# Side-chain recognition between a minibinder and a DUF7344 protein

The target is a DUF7344 domain-containing protein from the archaeal family Natrialbaceae. The sequence used here may represent a single domain of it.

Target sequence: MERADCTLDDIYELLSESRRRYILYYFLDNEHANVEGLSLQIAAWELDSTVDVVTEERKQRVTTSLIHSHLPKLADYGLIEYDGRTGDVVATDELDDVCDTIARARRAEDDVTITGSSTESVLYSEPLTSSSRPSQ

The binder is a helical miniprotein of 85 residues.

Starting sequence: GSEEEQEADFEIFLDYFVELLRILKKKELSEADKERAREAMRRMALYLKKYNASEDFIELLLNEVAKLNPEMAEEFREILREILQ

In silico complex, binder last:
Amino acid sequence: MERADCTLDDIYELLSESRRRYILYYFLDNEHANVEGLSLQIAAWELDSTVDVVTEERKQRVTTSLIHSHLPKLADYGLIEYDGRTGDVVATDELDDVCDTIARARRAEDDVTITGSSTESVLYSEPLTSSSRPSQ
Amino acid sequence: GSEEEQEADFEIFLDYFVELLRILKKKELSEADKERAREAMRRMALYLKKYNASEDFIELLLNEVAKLNPEMAEEFREILREILQ
């Protein structure tokens, strides 16, 4: 099955959006997801919290954004397959071909206190940690 | 529009969509509630027209509305038919 080849420029474009980064990082360690589960995890990650505090409205906003933009874009580049009927998302073999670049980005994001724009609101002397996405 | 313009417009679209769903979750809808819902639907439809939204995305939106209120989903379908033509 032939898919569009992913260039380095393509990978950088895909990595430019935090929700797409989360999805790609997730698939370094996983082969399958469901859009509802991804939406909850992304929303919790953006709140630097657990899924328990995610409101239905925040979940709906993330879900709609994934379906409207991010999952189709990742699928167009051939890195995932997305079934809109079931909400199932599956990593492709093409993702394996770029996994080293994605893994390097994840390590860099973990090492740098990336103020994921929603979780870093304070410029203080407080220690910044990036060892866990929910803690930021 | 540019990609930045579409992203901003999409955030506004999401605001209307979330408001619409919140209204439709009420146990009973006043006539004022229904008119607010229709206005949100019109604003959403304008986004969908401006950016030539796919029929699959439109059907997803209609299905979400129908889960909460089938009568309002049919009104949404009529609004979409009027605006998207």

The site is a helical stretch of the target, running from charged and polar Glu57, Gln60 and Arg61, through Thr64 and Ser65, to Ile67 and His68. The binder meets it with side chains from its first three helices.

All structures and binding effects described here are computed, not measured. Each variant carries one replacement and is compared with the parent, meaning the best design up to that point.

## 1. Leucine in place of Glu64

Leucine in place of Glu64, on binder helix 3, brings a large predicted loss. The glutamate only grazes the target's Gln60, yet the variant cannot be placed reliably on the target. So faint a contact does not explain the loss, although a nonpolar group may be ill suited beside the glutamine's amide. Glu64 stays.

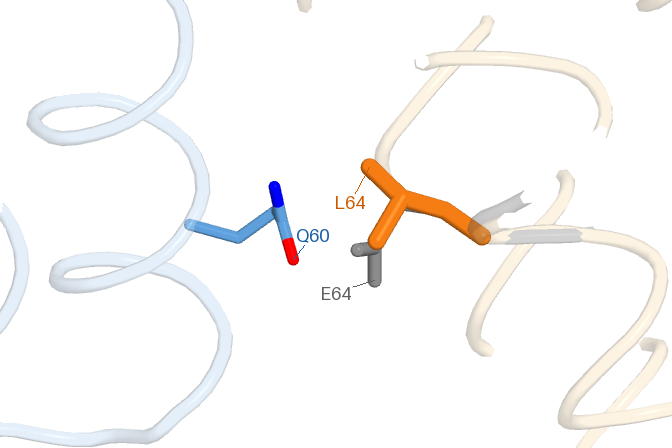
Leucine in place of binder Glu64, laid onto the parent's pose near target Gln60, with the old side chain gray, the new one orange and the target blue. Here and below, any dashes link polar atoms that lie close in one sampled model; the text counts only contacts that most of the models share.

## 2. Isoleucine in place of Val18

With isoleucine in place of Val18, on binder helix 1, predicted affinity rises. Valine rests against the target's Glu57 and Arg61, and isoleucine keeps these contacts while also reaching Gln60. Its extra carbon probably extends the packing while preserving valine's branch next to the backbone. This variant becomes the parent.

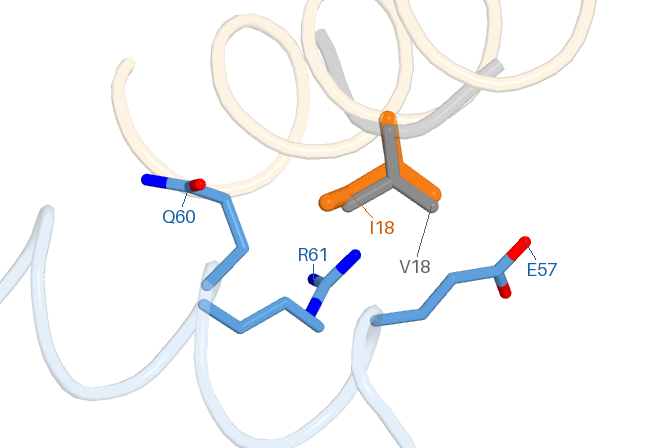
Isoleucine in place of binder Val18, with target Glu57, Gln60 and Arg61.

## 3. Arginine in place of Glu59

Arginine in place of Glu59, on binder helix 3, has a positive predicted effect. Neither side chain makes lasting contact with the target, so contacts offer no explanation. The charge reversal might act at a distance or within the binder. Arg59 is carried forward.

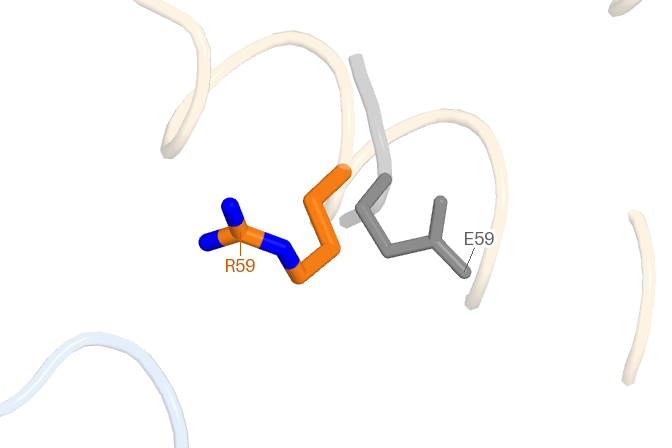
Arginine in place of binder Glu59, with no target residue near enough to draw.

## 4. Tryptophan in place of Leu14

With tryptophan in place of Leu14, on binder helix 1, the modelled interface deteriorates sharply. Leucine lies against the target's Arg61 and Thr64, whereas the variant has no dependable bound arrangement. The broad, rigid indole is probably too large for this space. Leu14 is retained.

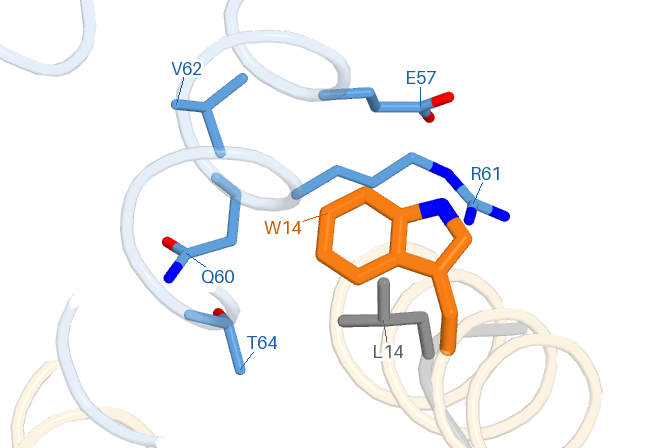
Tryptophan in place of binder Leu14, overlaid on the parent's pose, with target Glu57, Gln60, Arg61, Val62 and Thr64.

## 5. Glutamine in place of Glu11

Predicted affinity is much lower with glutamine in place of Glu11, on binder helix 1. The glutamate forms a salt bridge with the target's Arg61, and after the replacement the binder's position is uncertain. Because glutamine has nearly the same shape but is neutral, the missing charge is the likely cause. The parent keeps Glu11.

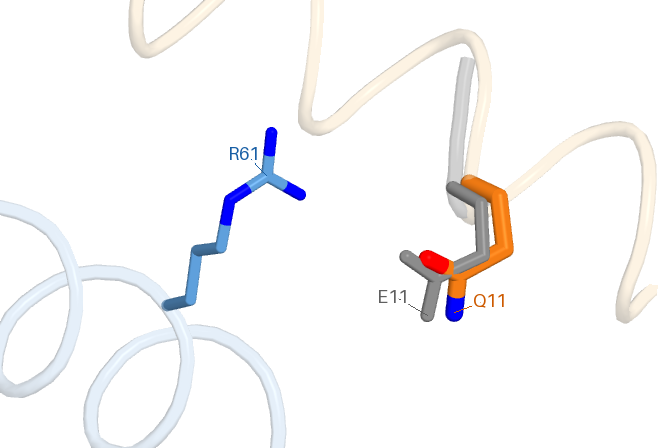
Glutamine in place of binder Glu11, with target Arg61.

## 6. Isoleucine in place of Phe57

Isoleucine in place of Phe57, on binder helix 3, has a strongly negative predicted effect. The phenyl ring covers the target's Thr64 and His68, and no well-defined complex emerges without it. A shorter, branched side chain presumably cannot supply the same reach or flat surface. Phe57 remains.

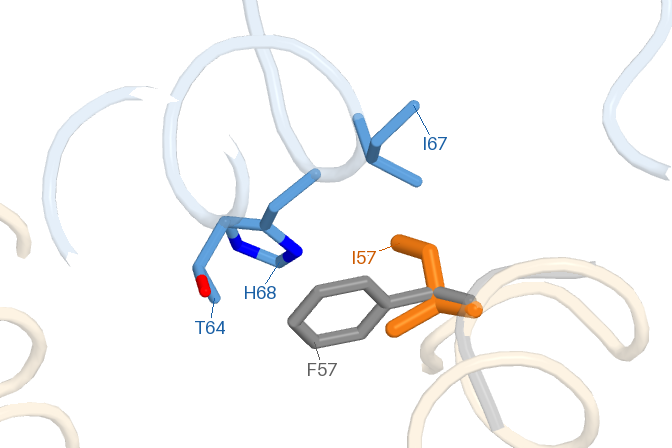
Isoleucine in place of binder Phe57, set on the parent's pose, with target Thr64, Ile67 and His68.

## 7. Glutamine in place of Glu78

Glutamine in place of Glu78, on binder helix 4, leaves predicted affinity essentially unchanged. Neither residue engages the target consistently, which suggests that this charge matters little to recognition. The replacement is not kept.

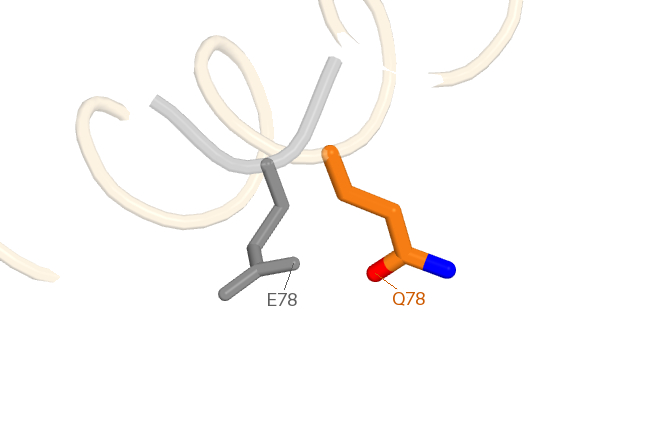
Glutamine in place of binder Glu78, with no target residue close enough to show.

## 8. Arginine in place of Leu14

With arginine in place of the binder's Leu14, predicted affinity falls steeply. Leucine's packing against the target's Arg61 and Thr64 gives way to an unresolved binding mode. Arginine would bring a longer chain and a positive charge close to Arg61. Together with the tryptophan result, this points to a need for a compact nonpolar residue, and leucine stays.

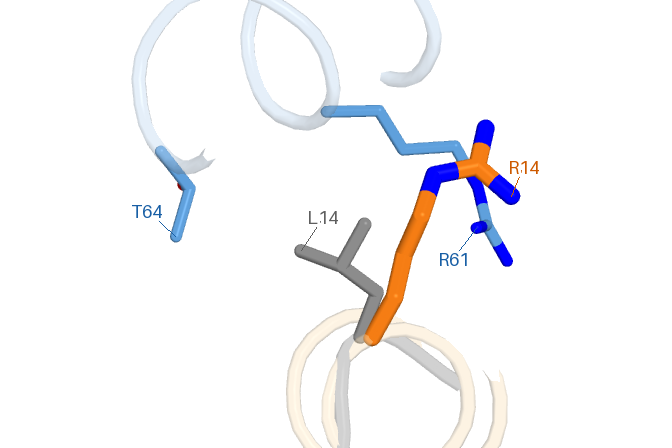
Arginine in place of binder Leu14, superimposed on the parent's pose, with target Arg61 and Thr64.

## 9. Leucine in place of Ile18

Leucine in place of the binder's Ile18 gives a predicted loss. It still meets the target's Gln60 and Arg61 but loses Glu57, against which the binder's Arg22 now settles. Since the two side chains are isomers, the position of the branch appears to govern the fit. Ile18 is retained.

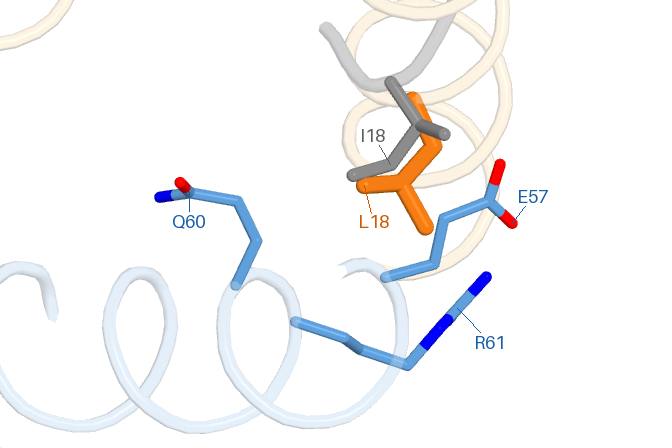
Leucine in place of binder Ile18, with target Glu57, Gln60 and Arg61.

## 10. Threonine in place of Phe17

The modelled interface deteriorates severely with threonine in place of Phe17, on binder helix 1. Phenylalanine spans the target's Gln60 and Thr64, a helical turn apart, while the variant finds no convincing placement. Threonine is probably too small and polar to cover that surface. The parent is unchanged.

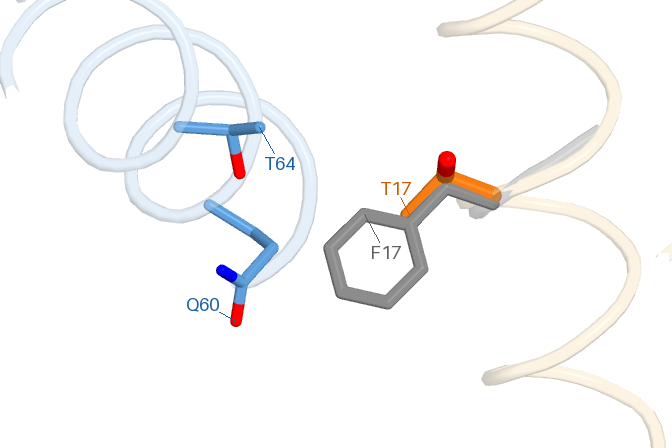
Threonine in place of binder Phe17, laid onto the parent's pose, with target Gln60 and Thr64.

## 11. Glutamate in place of Asp15

Glutamate in place of Asp15, on binder helix 1, produces a large predicted loss. Aspartate makes a salt bridge with the target's Arg61, but the variant yields no trustworthy complex despite having the same charge. The added methylene may carry the carboxylate out of its best pairing geometry. Asp15 stays.

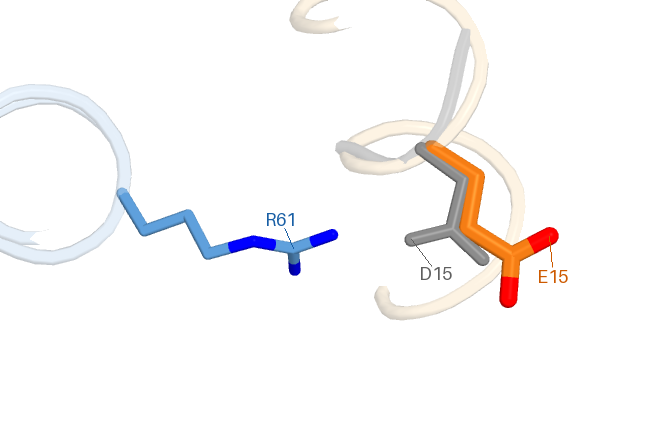
Glutamate in place of binder Asp15, overlaid on the parent's pose, with target Arg61.

## 12. Glutamine in place of Asp15

With glutamine in place of the binder's Asp15, predicted affinity is far lower. A neutral amide cannot reproduce the salt bridge to the target's Arg61, and the bound orientation becomes uncertain. The replacements here suggest that aspartate's short reach matters, probably along with its charge. The parent keeps it.

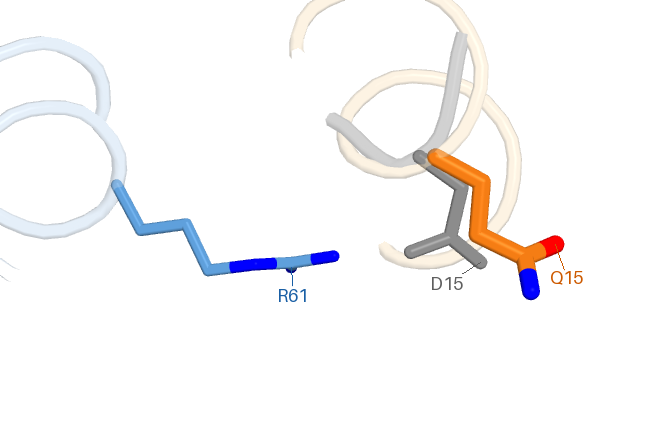
Glutamine in place of binder Asp15, set on the parent's pose, with target Arg61.

## 13. Glutamate in place of Ile18

The predicted effect of glutamate in place of the binder's Ile18 is strongly negative. The new carboxylate forms a salt bridge with the target's Arg61 but also lies near its negatively charged Glu57. Repulsion and the loss of isoleucine's nonpolar packing probably outweigh the new ion pair. Ile18 remains.

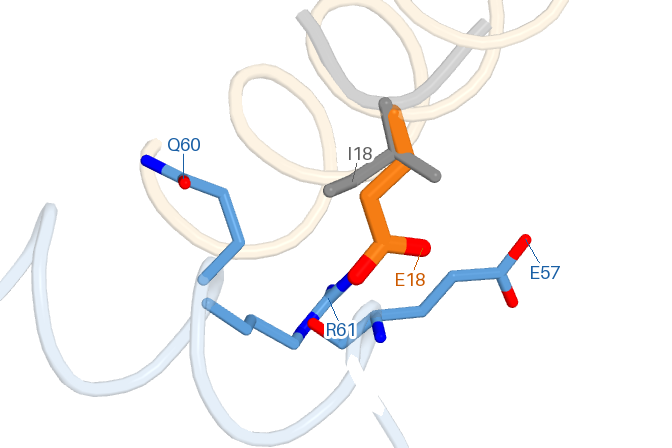
Glutamate in place of binder Ile18, with target Glu57, Gln60 and Arg61.

## 14. Glutamine in place of Glu64

Predicted affinity holds about level with glutamine in place of the binder's Glu64. Like glutamate, it only brushes the target's Gln60. Set beside the leucine variant, this suggests that polarity matters more here than charge. The replacement is not adopted.

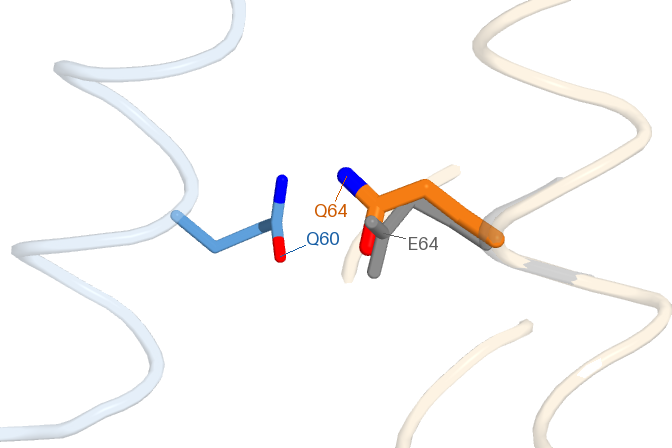
Glutamine in place of binder Glu64, with target Gln60.

## 15. Tyrosine in place of Leu60

Tyrosine in place of Leu60, on binder helix 3, brings a large predicted gain. Leucine touches the target's Ile67, whereas tyrosine lies across Thr63, Thr64 and Ile67 and forms hydrogen bonds with Gln60 and Thr64. The binder's Glu64 also gains a hydrogen bond to the target's Gln60. The ring plausibly covers surface that leucine leaves open, though this variant alone cannot separate packing from hydrogen bonding. It becomes the parent.

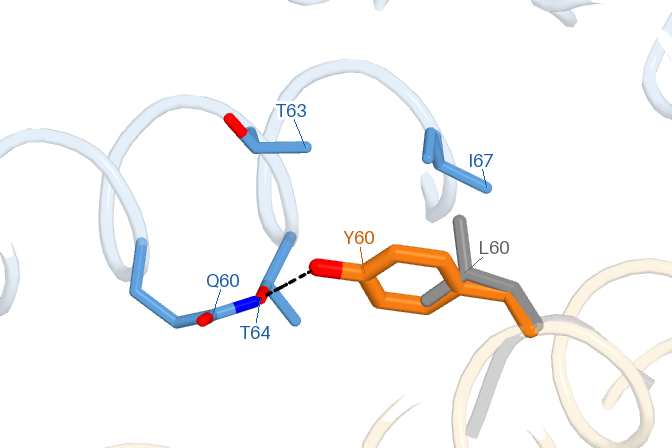
Tyrosine in place of binder Leu60, with target Gln60, Thr63, Thr64 and Ile67.

## 16. Phenylalanine in place of Tyr60

Phenylalanine in place of the binder's Tyr60 has a roughly neutral predicted effect. Removing the hydroxyl eliminates this residue's hydrogen bonds but preserves its packing against the target's Thr63, Thr64 and Ile67. The ring therefore seems to supply most of tyrosine's advantage. Tyr60 stays in the parent.

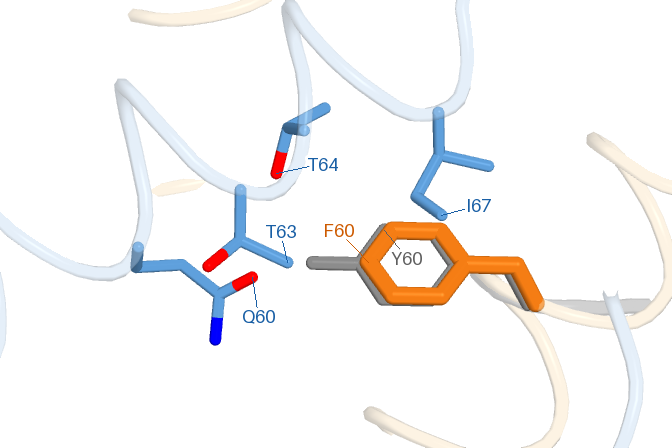
Phenylalanine in place of binder Tyr60, with target Gln60, Thr63, Thr64 and Ile67.

## 17. Threonine in place of Tyr60

With threonine in place of the binder's Tyr60, predicted affinity falls sharply. The ring that covers the target's Thr63, Thr64 and Ile67 is gone, and no reliable bound structure results. A hydroxyl on a short side chain appears to be no substitute for aromatic surface. Tyrosine is retained.

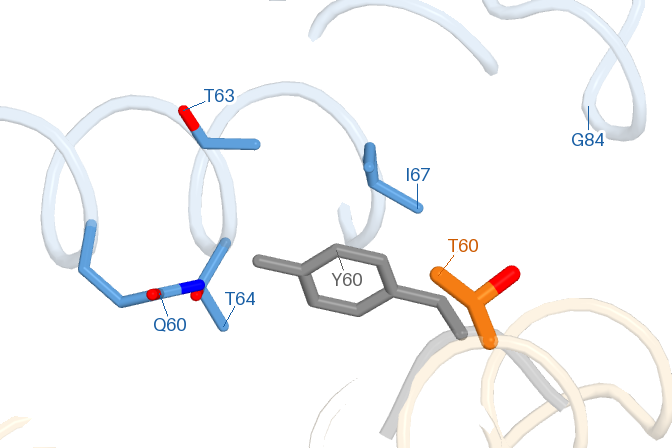
Threonine in place of binder Tyr60, superimposed on the parent's pose, with target Gln60, Thr63, Thr64, Ile67 and Gly84.

## 18. Arginine in place of Phe17

Arginine in place of the binder's Phe17 causes a large predicted loss. Where phenylalanine sits against the target's Gln60 and Thr64, the variant's contacts cannot be assigned with confidence. Arginine has the length that threonine lacks, so reach alone seems insufficient, and its charge may also be unwelcome near the target's Arg61. Phe17 stays.

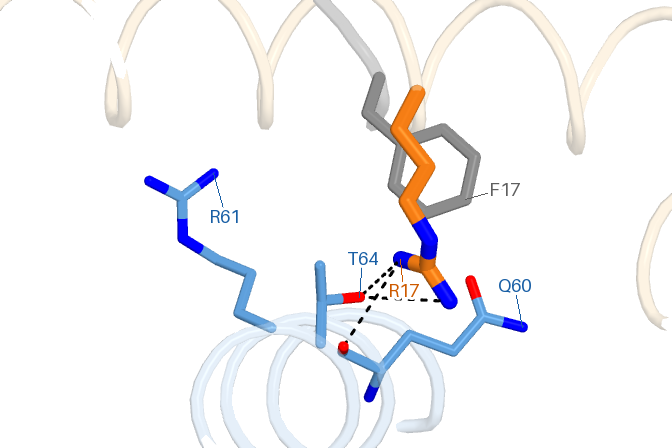
Arginine in place of binder Phe17, with target Gln60, Arg61 and Thr64.

## The resulting design

The best design is variant 15, which combines isoleucine in place of Val18, arginine in place of Glu59 and tyrosine in place of Leu60. Its predicted affinity is far higher than that of the starting design, and its interface is modelled with confidence.

Final sequence: GSEEEQEADFEIFLDYFIELLRILKKKELSEADKERAREAMRRMALYLKKYNASEDFIRYLLNEVAKLNPEMAEEFREILREILQ

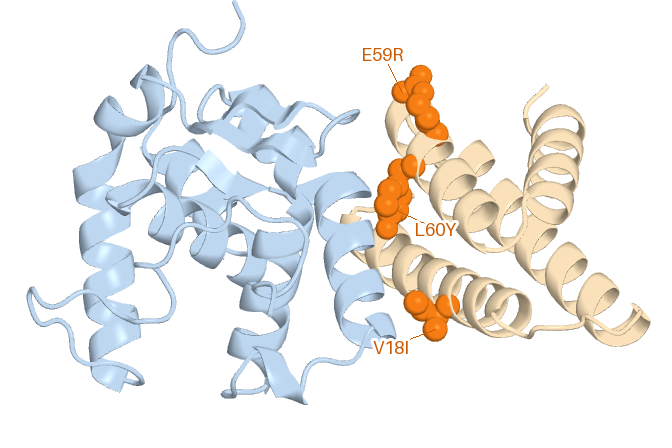
The whole final complex, with the target pale blue, the binder pale orange and the binder's Ile18, Arg59 and Tyr60 as orange spheres.

## What the target asks of a binder

The predictions favor aromatic rings gathered around the target's Thr64: phenylalanine at binder positions 17 and 57, and tyrosine or phenylalanine at 60. Beside them, nonpolar shape appears to count, with leucine preferred at binder position 14 and isoleucine at 18. The binder's Phe10 and Leu21 extend the packing, and its Tyr47 forms a hydrogen bond with the target's His68, but no variant tests these residues.

Near the target's Arg61, the predictions favor aspartate at binder position 15 and glutamate at 11, although the Glu11 salt bridge is not among the final model's contacts. Binder position 64 seems to need a polar side chain, and arginine is preferred to glutamate at 59 for reasons the contacts do not reveal. The final model also pairs binder Arg22 with target Glu57 and leaves binder Glu3 near the like-charged target Glu13, both of untested importance.

The changes to avoid, according to the predictions, are trading the rings at binder positions 17, 57 and 60 for nonaromatic side chains, adding bulk or positive charge at 14, and placing an acid at 18. They also disfavor neutralizing Glu11, making position 64 nonpolar and lengthening Asp15, even when its charge is preserved.